# Substitutions in a nanobody designed against an ArnR1-like protein

The target is an ArnR1-like winged helix-turn-helix domain-containing protein from Methanosarcinaceae.

Target sequence: MLEEDDLDHMIMAKPSERERVKMEHEFMHKAASHPVRRQLIKKIGAFGSTKDEIQQDTDIDDKLFKYHTEYLMNGDLLNLVNGKYFLTEKGLELLSNIN

Starting nanobody, numbered sequentially along the chain: EVQLVESGGGLVQPGGSLTLSCAASGSTISNYTLAWYRQAPGKKRELVAGITVSGGTKYMDSVKGRFTISRDNAKNSVYLQMNSLRAEDTAVYYCAAILYGRGTVEEYWGQGTLVTVSS

This is the structural model for those sequences.
Amino acid sequence: MLEEDDLDHMIMAKPSERERVKMEHEFMHKAASHPVRRQLIKKIGAFGSTKDEIQQDTDIDDKLFKYHTEYLMNGDLLNLVNGKYFLTEKGLELLSNIN
Amino acid sequence: EVQLVESGGGLVQPGGSLTLSCAASGSTISNYTLAWYRQAPGKKRELVAGITVSGGTKYMDSVKGRFTISRDNAKNSVYLQMNSLRAEDTAVYYCAAILYGRGTVEEYWGQGTLVTVSS
């Protein structure tokens, strides 16, 4: 017979479809809540941007740039391909909700 | 892979009009985001106009109201209609195509077509 704590562990380890959708929505909302990340998402857009292009048009220094681009990349919202930053399909969805 | 070939560049007087074409081969463009860039000598390349898969467009401020980007998926082509041309529009114009995949992005470029706006 499973202990009550063991059952809770099993439930917590396998989120339902509804819970997964809610967690993804909350992550997307949190990703867009920071002004630097909003600037990055808007500047990169649907067409991509290099680091230099982004920093010419913004006051984002190297430390902020690194922190927030890594945040977005870890969240599957941003890719770096051949020196150019592109939003992922999820990142493009987030962009459409910001605009 | 998609290959892109621009055409329609040339010499035109200020105030004139020109239509650039970009013919794609090797793949259909229907799933590509498409753009025109330009680069004048000694200057950085800049996005002139872009059009997404769904038809949303973006233009640089200096060309709004003068240039129009369009796509014709049936002809596998993208166009840039340039009206009221100015000397500062002189540049090599490049067609670009962006394919967004699952976890990937691929960017393709044409070789460019020269537009010269001069008296």

All structures and binding outcomes described here are computed predictions, not measurements.

## T33->D

The substitution T33->D, in the binder's CDR1 loop, gives a design that underperforms the starting nanobody in silico. Threonine rests against target F47, whereas with aspartate the complex cannot be modelled reliably. A likely reason is the cost of drawing a charged carboxylate out of water to sit beside a nonpolar ring. T33 is kept.

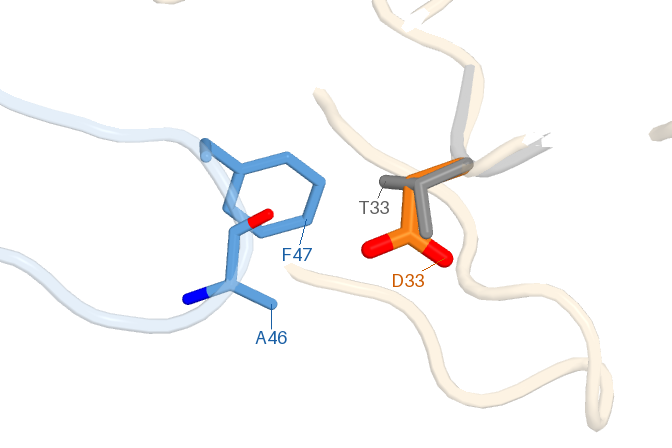
T33->D overlaid on the earlier design's pose, with the old side chain in gray, the new one in orange and target A46 and F47 in blue. Dashes in these pictures mark polar contacts in a single prediction; a bond that most other predictions lack is treated as absent in the text.

## Y100->D

With Y100->D in CDR3, the design underperforms the start in silico. The binder's tyrosine does two jobs, hydrogen bonding to the backbone of target A46 and packing against target F86 and L92. The aspartate variant has no dependable predicted placement. Its short, charged side chain is probably a poor substitute for a ring among these hydrophobic neighbours.

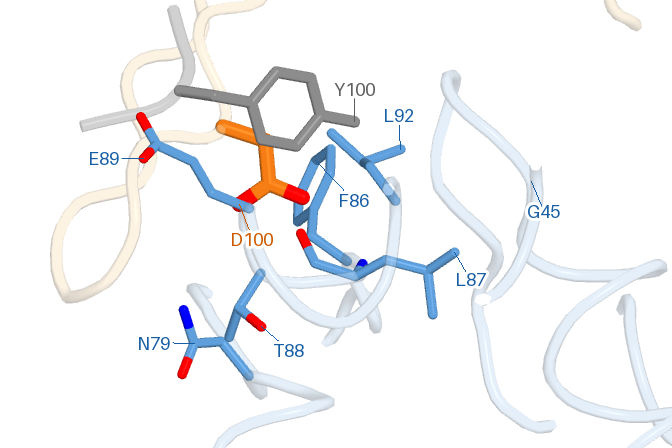
Y100->D laid onto the earlier pose, with target residues including F86, E89 and L92.

## Y100->A

Trimming the same side chain to a methyl group, Y100->A, yields a design that underperforms the start in silico. No convincing binding arrangement emerges. Because alanine adds no charge, this result suggests that losing the ring and its contacts is costly in itself. Tyrosine stays.

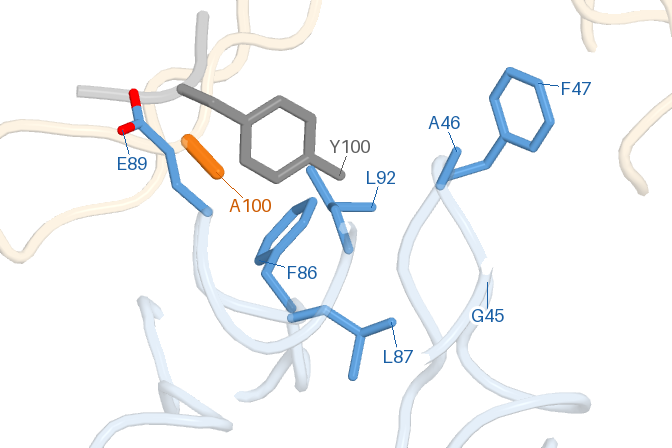
Y100->A superimposed on the earlier pose near target A46, F86 and L92.

## E107->F

A design carrying E107->F, further along CDR3, underperforms the start in silico. Glutamate forms a salt bridge with target K84 and packs against both that lysine and target F86. With phenylalanine, the binder's placement becomes uncertain. An aromatic ring could in principle pack here, but it cannot pair with a positive charge, which may explain the result. E107 is retained.

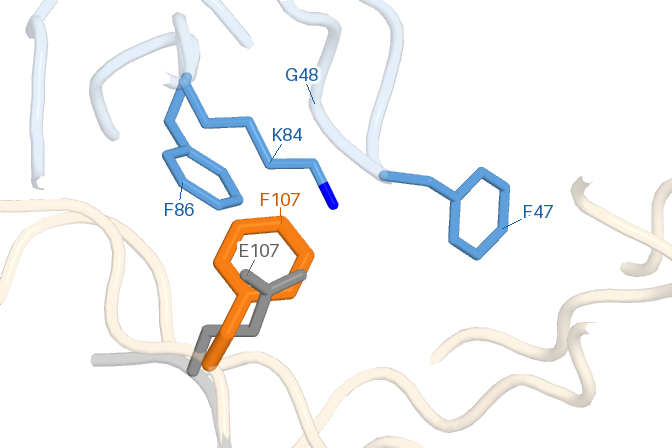
E107->F on the earlier design's pose, with target F47, G48, K84 and F86.

## I98->L

The CDR3 substitution I98->L underperforms the starting sequence in silico. Isoleucine lies against two target rings, F47 and F86, while the leucine variant gives no trustworthy model of the complex. These side chains have the same size and similar hydrophobicity, so shape is the likely difference: isoleucine branches closer to the backbone. I98 remains.

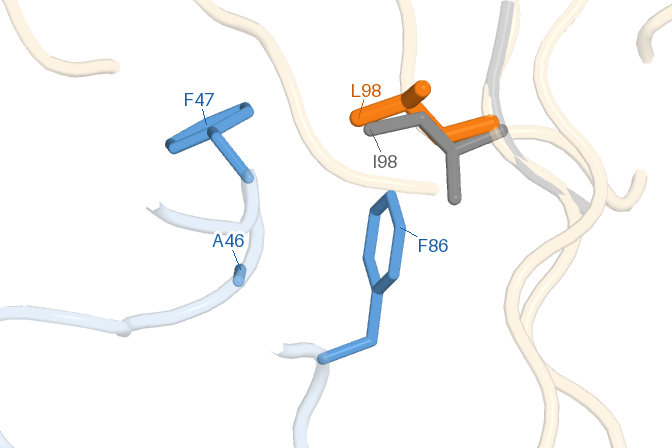
I98->L overlaid on the earlier pose beside target A46, F47 and F86.

## T33->W

When T33->W places a large aromatic group in CDR1, the design underperforms the start in silico. Threonine's contact with target F47 gives way to an ill-defined complex. Although tryptophan can stack with phenylalanine, it needs room and a suitable angle, and this position may offer neither. The substitution is dropped.

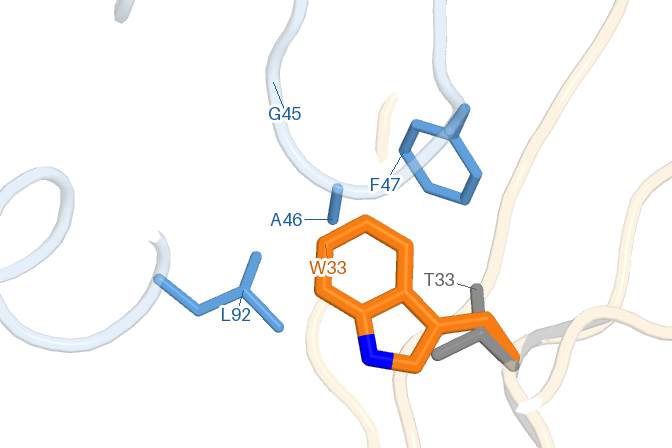
T33->W laid onto the earlier pose, with target G45, A46, F47 and L92.

## Y100->E

The design with Y100->E in CDR3 underperforms the start in silico. It cannot be placed on the target with confidence, so nothing reliably replaces tyrosine's contacts with target A46, F86 and L92. Glutamate reaches further than aspartate, but extra length apparently does not make up for exchanging a flat ring for a flexible, charged chain. Y100 is kept.

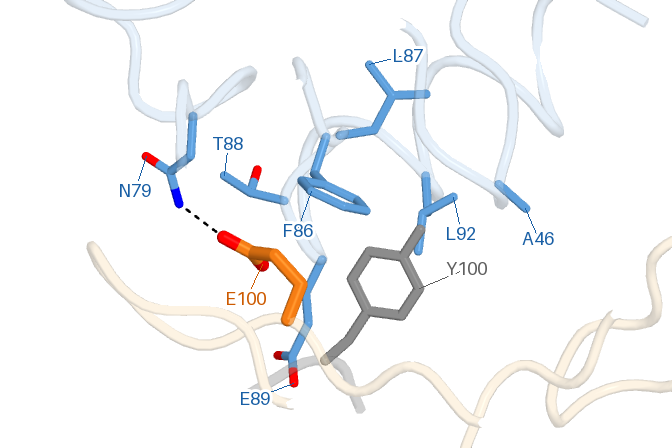
Y100->E among target residues including A46, F86, E89 and L92.

## T104->V

Exchanging a hydroxyl for a methyl group through T104->V produces a design that underperforms the start in silico. This CDR3 threonine only grazes target N79, yet the valine variant has no well-defined predicted binding mode. So marginal a contact does not explain the result. The starting nanobody is still the best design so far.

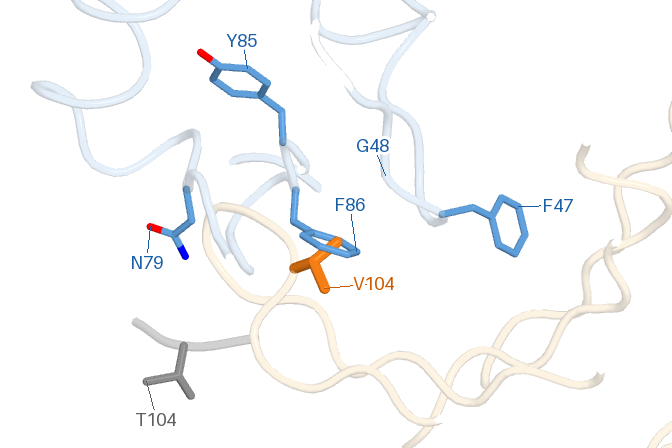
T104->V superimposed on the earlier pose, with target residues including N79, Y85 and F86.

## I51->L

With I51->L in CDR2, the design outperforms the start in silico. Isoleucine and leucine both merely brush target F47, so direct contacts do not account for the gain. One possibility is that leucine alters packing within the nanobody and thereby the way it presents its binding surface. This becomes the best design so far, and L51 is carried forward.

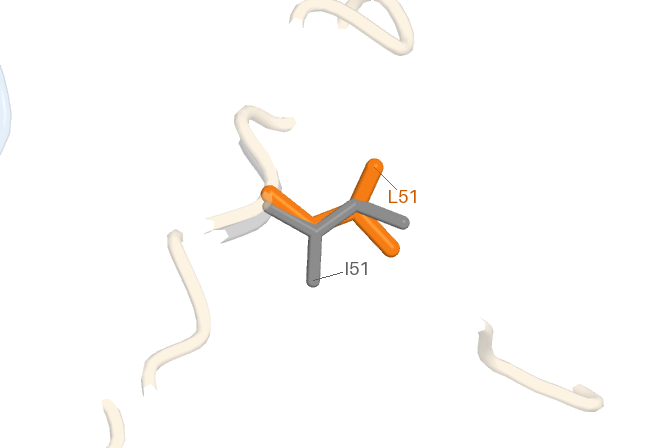
I51->L in close-up, with no target residue near enough to be drawn.

## T33->S

Added to the L51 design, T33->S underperforms it in silico by a wide margin. The binder's threonine packs against target F47, but with serine no reliable complex is predicted. Serine keeps the hydroxyl and lacks only a methyl group. That methyl therefore seems important, either as a nonpolar contact or as a branch that steadies CDR1. T33 stays.

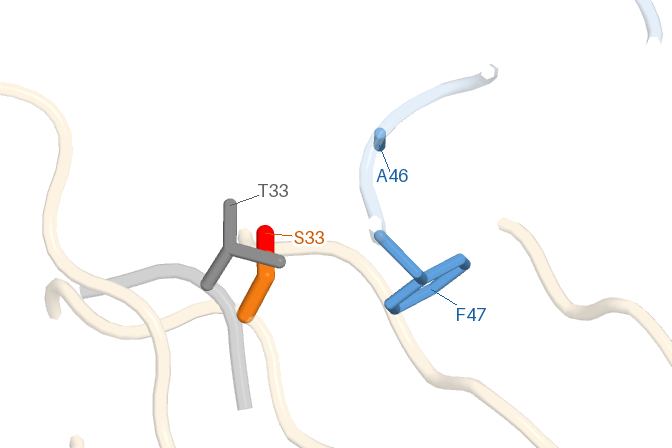
T33->S beside target A46 and F47.

## T104->Q

In CDR3, T104->Q underperforms the best design so far in silico. Threonine's glancing contact with target N79 disappears, and the longer glutamine finds no consistent partner. This small change at the interface explains little. Since both a nonpolar and a polar replacement fare worse, threonine may help to shape the loop, and it is retained.

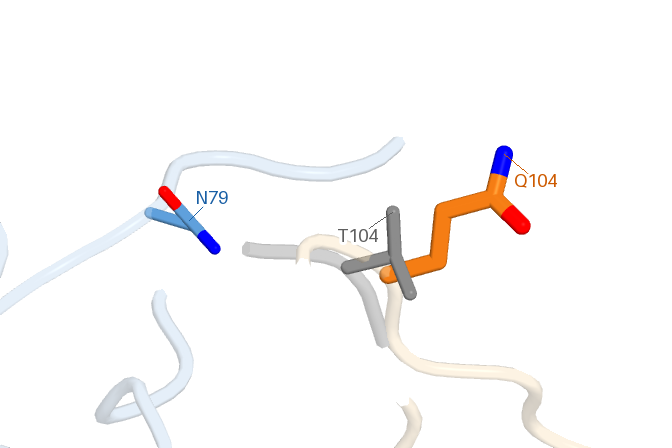
T104->Q shown with target N79.

## Y100->H

The design carrying Y100->H in CDR3 outperforms the best design so far in silico. In the L51 background, tyrosine hydrogen bonds to the backbone of target A46 and packs against target L92. Histidine preserves both interactions, adds a hydrogen bond to the backbone of target L87, and also packs against A46.

The surrounding interface shifts too. Binder T33 gains contact with target A46, binder T52 meets target F47, and binder G101 forms a backbone-to-backbone hydrogen bond with target E89, while binder I98 loses its contact with F47.

Unlike aspartate, alanine and glutamate, histidine retains a flat ring. That ring is more compact than tyrosine's and has two nitrogens available for hydrogen bonding, which plausibly suits a site lined by both backbone groups and nonpolar side chains. H100 is carried forward with L51.

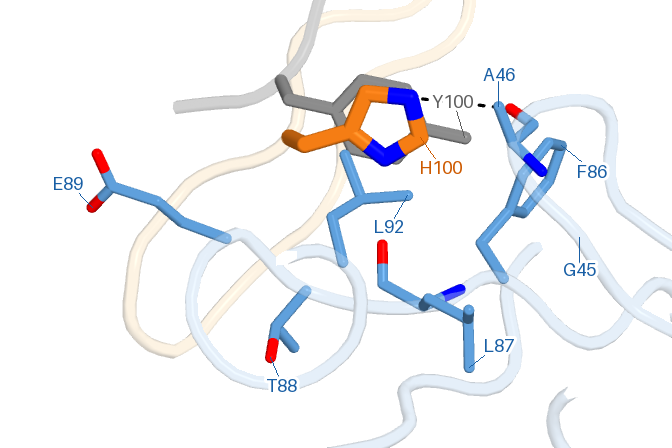
Y100->H among target residues including A46, L87, E89 and L92.

## T33->N

On the I51->L + Y100->H background, T33->N greatly underperforms the best design so far in silico. The CDR1 threonine now lies against both target A46 and F47, whereas the asparagine variant cannot be positioned reliably. A polar amide is probably a poor match for this nonpolar patch. Taken with aspartate, tryptophan and serine, the result points to a need for a small, branched side chain bearing a methyl group. T33 is kept.

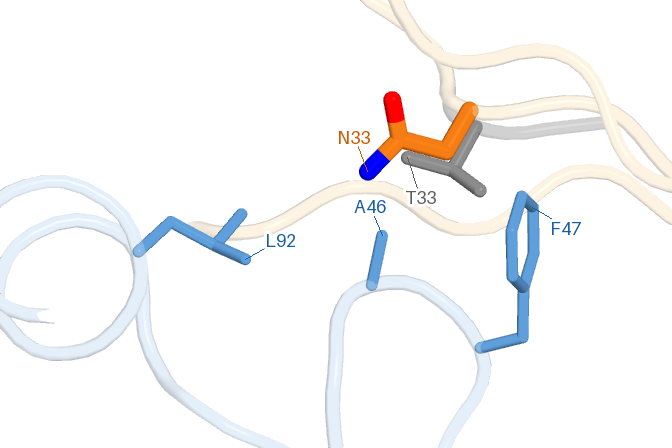
T33->N with target A46, F47 and L92.

## G103->T

Introducing a side chain in CDR3 with G103->T gives a design that outperforms the best design so far in silico. Glycine only skims target N79 and T88, while threonine packs against D76 in a target loop. The added contact may account for the gain. Threonine also restricts backbone motion more than glycine does, which could lower the cost of ordering CDR3 against the target. T103 joins L51 and H100.

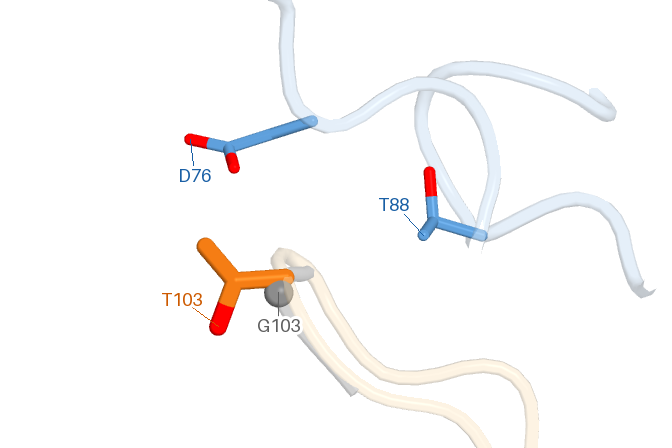
G103->T next to target D76 and T88.

## G101->H

With G101->H in CDR3, the design performs about level with the best design so far in silico. Both residues make the same backbone-to-backbone hydrogen bond with target E89, an interaction that needs no side chain. The neighbouring binder R102 gains hydrogen bonds through its backbone to target T88 and to the backbone of target K90, but these bring no clear predicted benefit. Additional contacts do not always improve a design, and G101 stays.

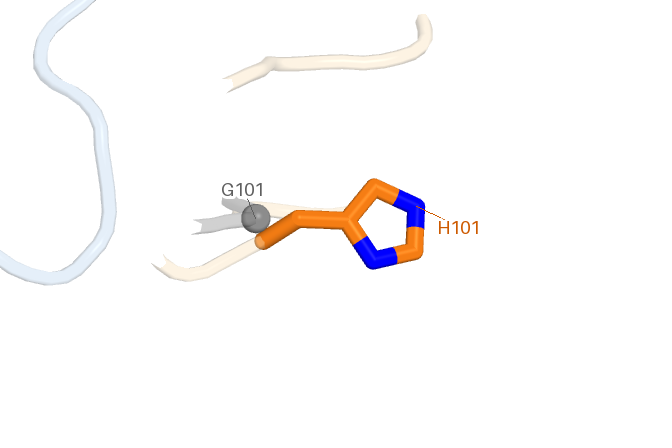
G101->H in close-up, with no target residue within drawing distance.

## E107->R

The charge reversal E107->R underperforms the best design so far in silico, and the gap is large. The CDR3 glutamate pairs with target K84 and rests against target F86, while arginine leaves the complex without a credible predicted arrangement. It probably replaces attraction to the lysine with repulsion. Along with the phenylalanine result, this supports a role for the negative charge, and E107 remains.

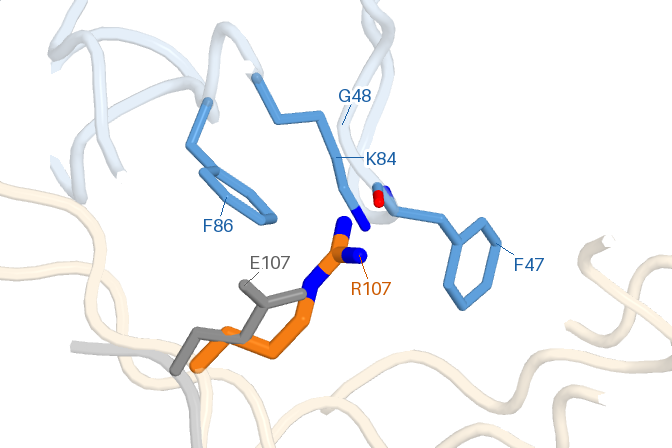
E107->R overlaid on the earlier pose, with target F47, G48, K84 and F86.

## V105->T

A design with V105->T in CDR3 substantially underperforms the best design so far in silico. Valine hydrogen bonds through its backbone to target N79 and packs against target N79, F86 and T88. Threonine keeps the backbone bond and the F86 contact and adds a side-chain hydrogen bond to N79, but loses the packing against N79 and T88. Elsewhere, binder I98 regains contact with target F47, and the backbone of binder T103 bonds to N79.

The two side chains are nearly identical in shape, so polarity is the likely cause. A hydroxyl must shed water to enter an interface, and the new hydrogen bonds may not repay that cost and the lost packing. V105 is retained.

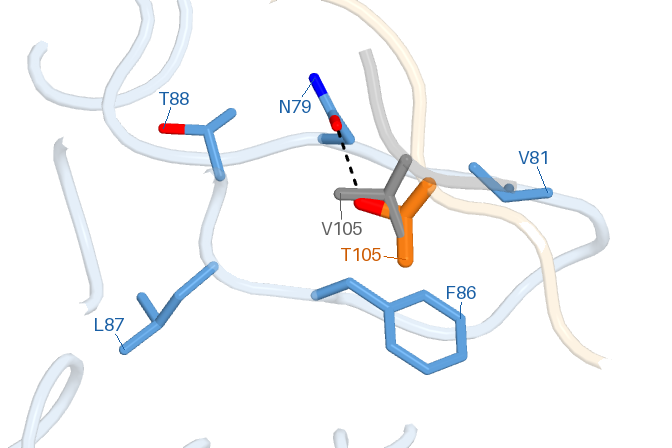
V105->T among target N79, V81, F86, L87 and T88.

## I51->L + Y100->H + G103->T

The best design overall combines I51->L + Y100->H + G103->T. It far outperforms the starting nanobody in silico, and its interface is predicted with moderate confidence.

Final sequence: EVQLVESGGGLVQPGGSLTLSCAASGSTISNYTLAWYRQAPGKKRELVAGLTVSGGTKYMDSVKGRFTISRDNAKNSVYLQMNSLRAEDTAVYYCAAILHGRTTVEEYWGQGTLVTVSS

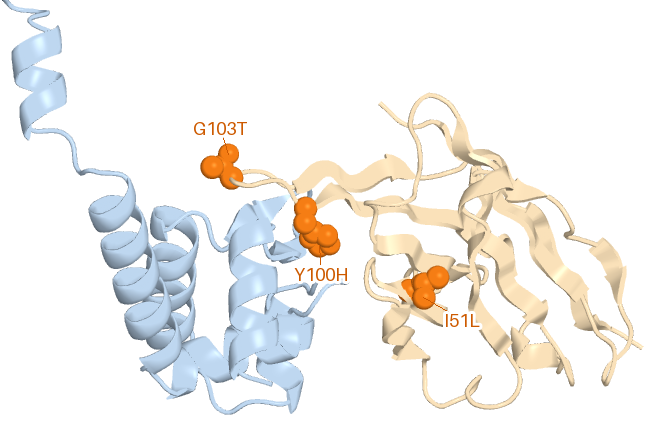
The whole final complex, with the target in pale blue, the binder in pale orange and the side chains of binder L51, H100 and T103 as orange spheres.

The predictions favor a binder that covers two target rings, F47 and F86. Binder T33, L47, T52 and K58 gather around the first, and binder I98, V105 and E107 lie against the second. Side chains that branch close to the backbone are preferred at three of these positions: threonine at 33, isoleucine at 98 and the nonpolar valine at 105.

Around this packing, the predictions favor specific polar partners. Binder position 100 suits a ring that can hydrogen bond to the target backbone, with histidine the best of those tried. Position 107 suits a negative charge facing target K84, which also hydrogen bonds to framework Y37 of the binder. Binder R102 forms salt bridges with target E24 and E89 while lying near the like-charged K90, although no substitution tests its contribution. Threonine at 103 adds contact with target D76. Leucine at 51 and threonine at 104 are preferred for reasons the contacts leave open.

The changes to avoid, according to these predictions, are acidic or very small residues at 100, an aromatic or positive residue at 107, and bulkier or more polar residues at 33. Even conservative exchanges call for care near the two target rings, where moving a branch at 98, removing a methyl at 33 or introducing a hydroxyl at 105 each weakens predicted binding.